# Nanobody variants against the bacterial twitching motility protein PilT

Target sequence, PilT (possibly a single domain of it): MSGSAPFLLDTHVVVWAVHEPDRLSTHARALITDVRHELLVSAASAWELATKSRVGKLPGGELLVATFEQQVAALGATLVDITPQDAILAGGFAWSHRDPFDRMLAAQALTRSGVLVTADPALTALAAVPTVW

Starting nanobody (VHH) sequence: QWQLVESGGGLVQAGGSLRLSCTASGRTISDSNMGWYRQTAGNEREWVAHILKSLFKIYADSVKGRFTISRDNAKNTVYLQMNSLKPEDTAVYYCARIYVILANAEAYMYWGQGTPVTVSS

Structure prediction before any mutation:
């Protein structure tokens, strides 16, 4: 008997799923297109994309930021808010990695007992968080 | 006071099987994500498998199709069935409980003591 889990998408995975699906692994692409899976996208990814677009680190990202909710819905994903509990856990849990966006995604995967879809080595090395790619 | 105790390790020939057990005493683990990890000398612990409290199971690529994680909540135990063992599976295997204390905004991994597995060629 197998269970289920929500799949929280890393920010890069959102960008690739929307604009460059060939950059997804075969497994991640199959996972994201399977309608049986519950896909989540964090408000933290909106924050990360808007930040990177503002500082010039996401060329062409202004449209994705402007249409973020529509693109997430088109993927069949559910947007999740950052709760105070998510934020406190992200800020405080014992991990030396400093990127606040990665810390938030890891925290939200933990609070929701979900799986993080990511190829980022920092996240895949974090023992407490289940990841797939 | 409470403990995770791994057992079932040992020496086995390549192609063989072992079943590891991880039993908790002093605390119920059915409300927690659980994982198996392994470590060779001089290296960091490598993730092997997770079983979430929802019973969803996730495996490292290196063990998919050969290992199966499961839990028996009545026995407060998590298992790792290891089939088609290879010499590179030789390691000390650790069980861990992953839990979040939302009131304190804390996340922890609580580790067992480990059970050694040796796979001879």
């Amino acid at each position: 008997m197998s269970g289920s889990a929500p799949f929280l998408l890393d920010t890069h995975v959102v960008v690739w799923a929307v604009h460059e699906p060939d950059r997804l692994s075969t497994h991640a692409r199959a996972l994201i297109t399977d309608v049986r899976h519950e896909l989540l996208v964090s408000a933290a990814s909106a924050w990360e994309l808007a930040t990177k677009s503002r500082v010039g680190k996401l060329p062409g990202g202004e449209l994705l930021v402007a249409t973020f909710e529509q693109q997430v819905a088109a993927l069949g994903a559910t947007l999740v808010d950052i709760t105070p509990q998510d934020a406190i856990l992200a800020g405080g849990f014992a991990w030396s990695h400093r990127d606040p966006f990665d810390r938030m995604l890891a925290a939200q995967a933990l609070t929701r007992s979900g799986v993080l879809v990511t190829a980022d080595p920092a996240l895949t090395a974090l023992a407490a968080v289940p990841t797939v790619w | 006071q409470w403990q995770l105790v791994e057992s079932g390790g040992g020496l086995v020939q390549a192609g063989g099987s072992l079943r590891l057990s991880c039993t908790a005493s002093g605390r119920t683990i059915s409300d927690s994500n659980m994982g198996w990890y392994r470590q060779t000398a001089g290296n960091e612990r490598e993730w092997v498998a997770h079983i979430l409290k929802s019973l969803f199971k996730i495996y490292a690529d290196s063990v998919k199709g050969r290992f199966t994680i499961s839990r028996d909540n009545a026995k407060n135990t998590v298992y790792l069935q290891m089939n088609s063992l290879k010499p590179e599976d030789t390691a000390v295997y650790y069980c861990a409980r992953i839990y979040v204390i939302l009131a304190n905004a804390e996340a922890y991994m609580y580790w067992g003591q480990g059970t050694p597995v040796t796979v001879s060629s």

All structures and binding outcomes here were predicted by computer, and none was measured. Residues are numbered sequentially along each chain, without an antibody numbering scheme.

The site had three parts. The target loop from A127 to P130 met the nanobody's framework residue Y37, its CDR2 residues H50, L52 and I58, and its CDR3 residues I98 and M109. The target's N-terminal stretch and the strand residue V115 lay against CDR2, chiefly through F56, with the binder's S54 adding a hydrogen bond. A target helix bearing Q85, I88 and L89 faced V100, L102 and A105 of CDR3.

## L102→V

It would seem that L102→V left predicted affinity for the target about where it was. In the starting design this CDR3 leucine rested against the target's Q85, and valine kept that contact. The shorter aliphatic side chain apparently served about as well, and the starting design remained the running best.

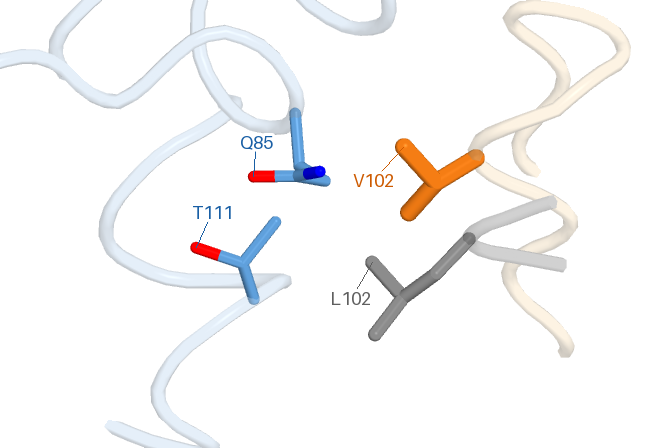
L102→V beside target residues Q85 and T111, with the old side chain in gray, the new one in orange and the target's residues in blue. Each close-up shows one of several predicted models, with close polar atoms joined by dashes; the description keeps to bonds found in a majority of the models.

## I101→D

Under I101→D, the computed affinity of the binder moved upward. Neither isoleucine nor aspartate made a lasting contact with the target from this CDR3 position, so the contacts did not explain the gain. A charged side chain may have suited a solvent-facing spot better than a hydrophobic one, or favored a useful loop shape. The mutant became the running best, and D101 was carried forward.

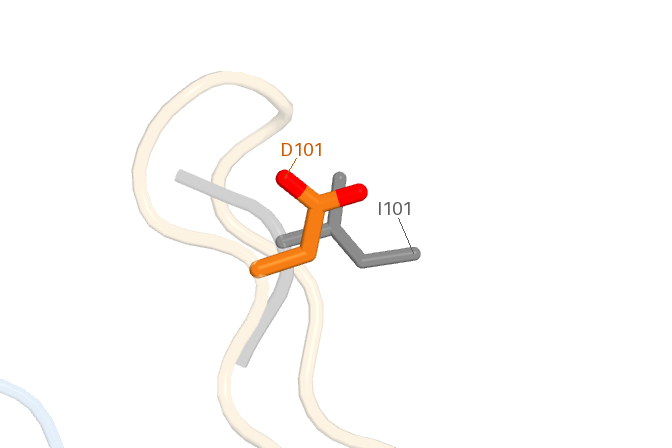
I101→D, with no target residue near enough to be drawn.

## H50→P

The verdict on H50→P was greatly reduced predicted binding. H50 of CDR2 had formed a hydrogen bond to the backbone of the target's A127 and leaned against P130, whereas the mutant could not be placed reliably on the target. Proline has no side-chain group for that hydrogen bond and tends to distort a β-strand, and either effect could have contributed. H50 was retained.

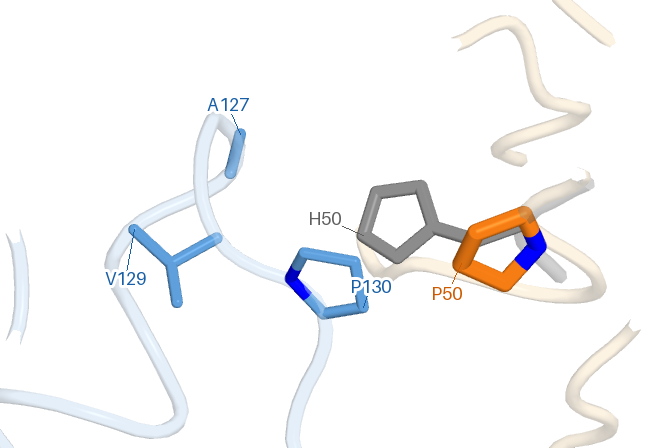
H50→P beside the target's A127, V129 and P130.

## L52→M

Against the target, the L52→M mutant was predicted to perform far worse than the running best. The CDR2 leucine had sat against the ring of the target's P130, and with methionine no dependable binding arrangement emerged. Both residues are hydrophobic, which suggested that shape mattered here: branched leucine may have fitted where the longer, more flexible methionine did not. The mutation was dropped.

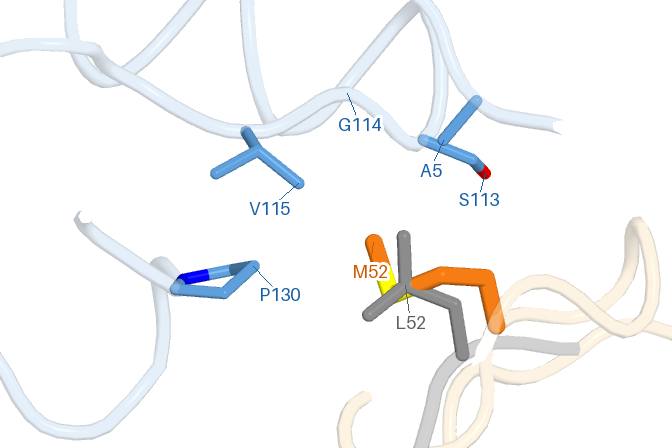
L52→M among target residues A5, S113, V115 and P130.

## E106→V

E106→V appeared to leave modelled affinity higher. The CDR3 glutamate had only grazed the target's L89, and valine did the same, so no new contact accounted for the improvement. One possible reading was that a small nonpolar side chain made a better neighbor for leucine than a carboxylate, which prefers to stay hydrated. V106 joined D101 in the running best.

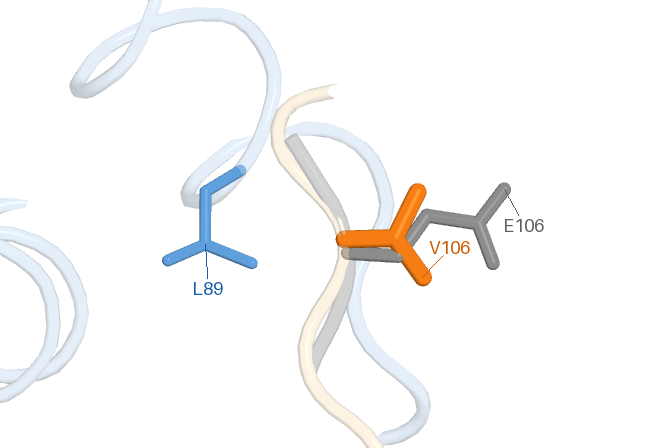
E106→V near the target's L89.

## V100→E

With V100→E, the expected affinity of the binder fell steeply. In the running best, V100 of CDR3 lay against the target's L110, rather than L89 as at the start. The glutamate mutant had no well-defined position on the target, probably because a charge is costly to bury against a leucine surface. Valine stayed.

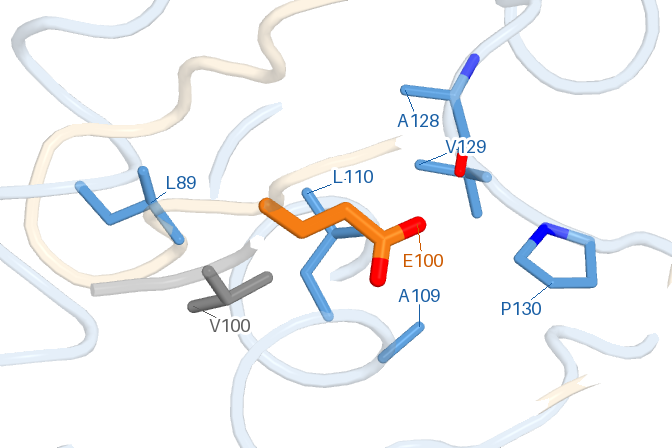
V100→E laid onto the earlier design's pose, with target residues including L89, L110, A128 and P130.

## S54→Q and A105→F

The computed verdict on S54→Q with A105→F was much weaker binding. S54 of CDR2 had hydrogen-bonded to the backbone of the target's S4, while A105 of CDR3 had nestled against Q85 and I88 on the target helix. With both replaced, the complex could not be modelled with confidence.

Each mutation put a larger side chain where a small one had met the target. Glutamine may have overshot the backbone, or phenylalanine may have crowded the helix, but the two effects could not be separated. Neither mutation was kept.

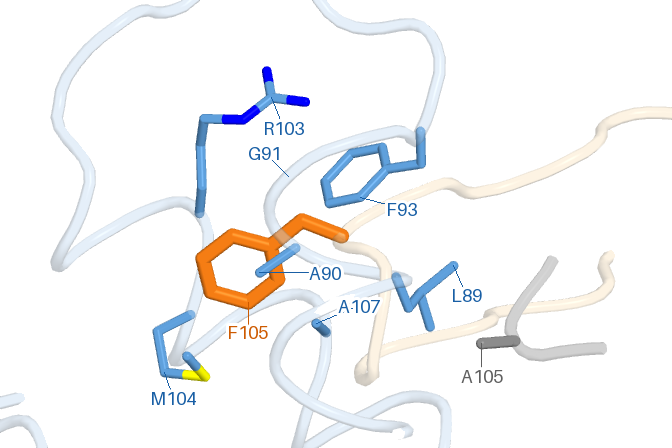
A105→F laid onto the earlier design's pose, with target residues including L89, F93, R103 and M104.

## S54→K and I98→V

The mutant carrying S54→K and I98→V performed far worse than the running best in the prediction. The binder's S54 had bonded to the backbone of the target's S4, and I98 of CDR3 had covered the target's A128. After the change, the nanobody's placement was uncertain.

Lysine is poorly suited to copying serine's short-range hydrogen bond, and valine offers one carbon less than isoleucine for packing. Both mutants with a long side chain at position 54 fared badly, but each carried a second mutation, so the case for serine was only suggestive. The running best was unchanged.

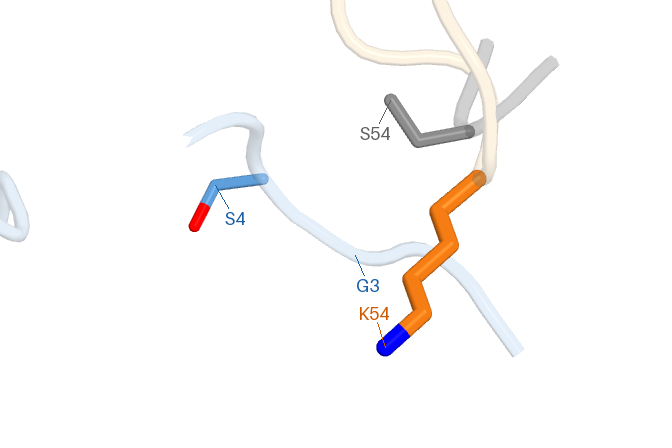
S54→K beside the target's G3 and S4.

## H50→D and N104→T

It would seem that H50→D with N104→T left predicted affinity far lower. The binder's H50 had engaged the target's A127 backbone and P130, whereas N104 of CDR3 had no consistent partner. The double mutant yielded no trustworthy complex.

Aspartate lacks a ring to set against proline and, when charged, cannot donate a side-chain hydrogen bond. Together with the H50→P result, that made position 50 the likelier cause, although an effect of T104 on the loop could not be excluded. Both mutations were discarded.

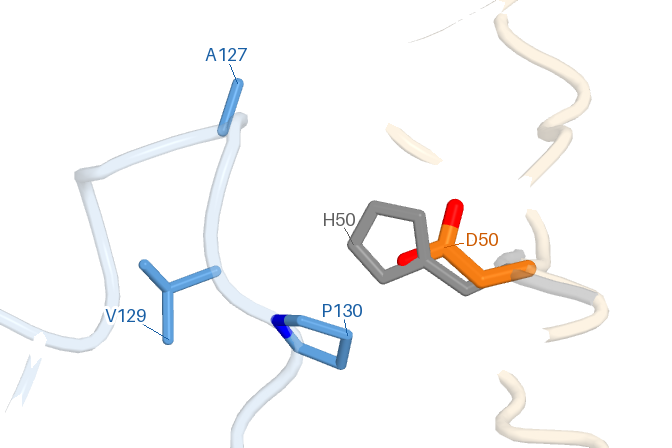
H50→D with target residues A127, V129 and P130.

## L55→T and V106→M

Under L55→T and V106→M, modelled affinity moved sharply downward. L55 of CDR2 had just brushed the target's G3, and threonine formed a hydrogen bond to that residue's backbone. In CDR3, methionine touched the target's L89 as lightly as valine had, but the neighboring A105 lost its contact with the target's Q85.

The longer methionine may have shifted CDR3, or threonine may have altered CDR2, and neither was tested alone. An added hydrogen bond was evidently no guarantee of a better design. The running best kept L55 and V106.

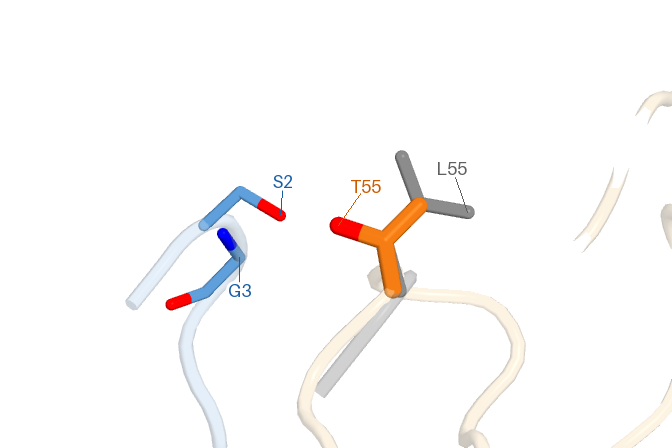
L55→T next to the target's S2 and G3.

## K53→F

For K53→F, the verdict was a large loss of predicted binding. The CDR2 lysine had made only glancing contact with the target's S113, yet the mutant could not be positioned with any certainty. So light a contact did little to explain the size of the loss. A rigid aromatic ring may have been hard to accommodate where a flexible, charged side chain had lain beside a serine. K53 was kept.

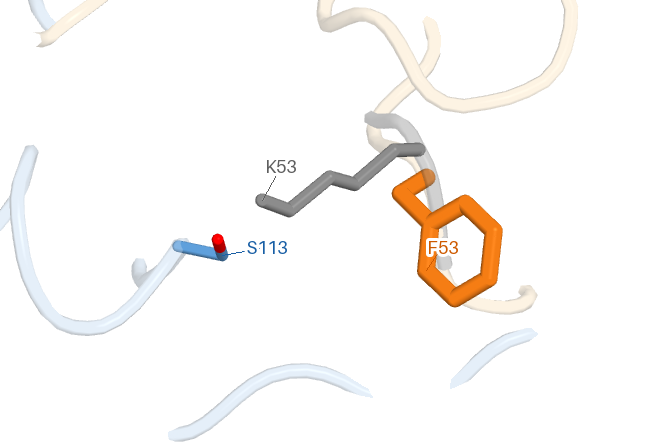
K53→F laid onto the earlier design's pose, near the target's S113.

## I98→Y

Against the target, the I98→Y mutant was computed to fall far short of the running best. Isoleucine had made a nonpolar contact from CDR3 to the target's A128, and tyrosine left the binding mode unresolved. Since the binder's M109 also met A128, there may have been too little room for a large ring and its hydroxyl. The mutation was not carried forward.

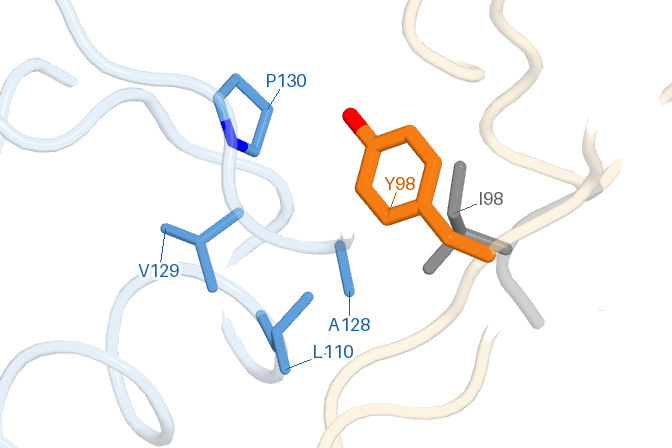
I98→Y laid onto the earlier design's pose, with the target's L110, A128, V129 and P130.

## F56→Y and L102→H

Together, F56→Y and L102→H seemed to leave predicted affinity higher. In CDR2, tyrosine covered the same target residues as phenylalanine: G3, S4, A5, F7 and V115. In CDR3, L102 had by this stage come to rest against the target's T111, and histidine preserved that contact. Elsewhere, the binder's K53 gained a hydrogen bond to the target's S113.

Both mutations added polarity without giving up packing, which may have suited partly exposed positions near the target's serine and threonine. Neither the gain nor the new bond could be assigned to one of them alone. Both entered the running best.

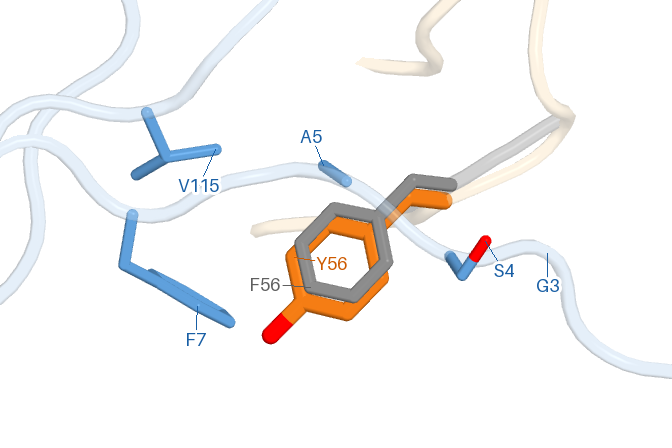
F56→Y with the target's G3, S4, A5, F7 and V115.

## M109→I

Under M109→I, the expected affinity of the binder moved downward. Like methionine, isoleucine at this CDR3 position lay against the target's A127 and A128, and the binder's W111 even gained a contact with A127. The contacts therefore did not account for the decline. Unbranched methionine may have conformed to the two alanines more easily than the stiffer, β-branched isoleucine. M109 remained.

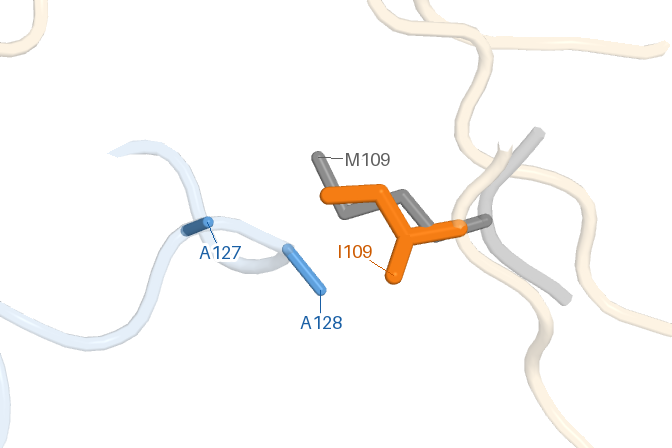
M109→I beside the target's A127 and A128.

## I98→R

The modelled verdict on I98→R was severely reduced binding. Where the CDR3 isoleucine had fitted against the target's A128, arginine gave no credible bound structure. As with tyrosine, a larger and more polar side chain probably sat badly in this nonpolar spot, here with the added cost of burying a charge. The running best kept I98.

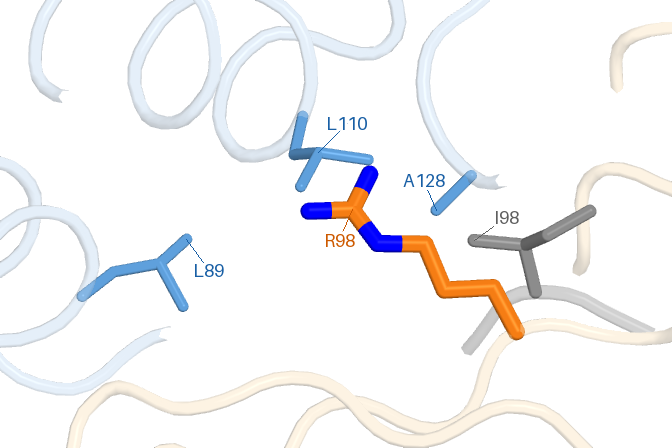
I98→R laid onto the earlier design's pose, with target residues L89, L110 and A128.

## The design with F56→Y, I101→D, L102→H and E106→V

The best design overall carried these four mutations. It was predicted to bind far better than the starting nanobody, and its interface was modelled with confidence.

Its sequence: QWQLVESGGGLVQAGGSLRLSCTASGRTISDSNMGWYRQTAGNEREWVAHILKSLYKIYADSVKGRFTISRDNAKNTVYLQMNSLKPEDTAVYYCARIYVDHANAVAYMYWGQGTPVTVSS

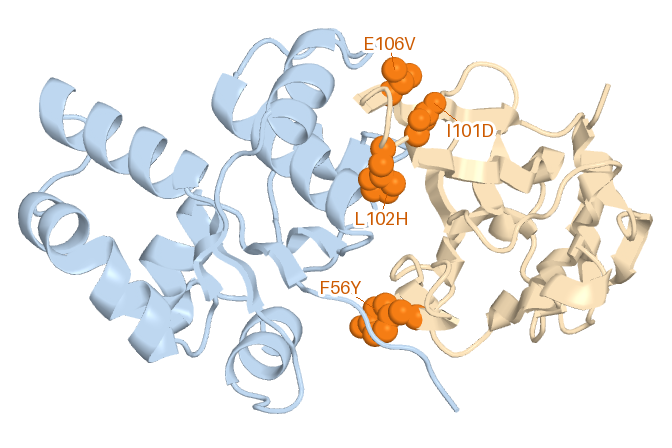
The whole final complex, with the target in pale blue, the binder in pale orange and the side chains that differ from the start as orange spheres.

## What the predictions favored at this site

The predictions favored a close fit around the target's A127 to P130 loop. The binder's Y37 and H50 supplied hydrogen bonds to the A127 backbone, L52 and I58 set aliphatic side chains against P130, and I98 and M109 covered A128. Histidine at 50, leucine at 52, isoleucine at 98 and methionine at 109 were preferred, and even hydrophobic substitutes at 52 and 109 lowered predicted binding.

At the target's N-terminal stretch and V115, the favored binder had an aromatic ring at 56 and a small hydrogen-bonding serine at 54, with K53 reaching the target's S113 nearby. Toward the target helices, it placed small nonpolar side chains at 100 and 105, while position 102 accommodated leucine, valine or histidine.

The predicted gains came from positions with little or no contact, namely aspartate at 101 and valine at 106, and from a pair of mutations that preserved existing packing. The predictions argued against proline at 50, phenylalanine at 53, added bulk at 98 and charge at 98 or 100. Less firmly, because the mutations came in pairs, they also disfavored aspartate at 50 and larger side chains at 54 and 105.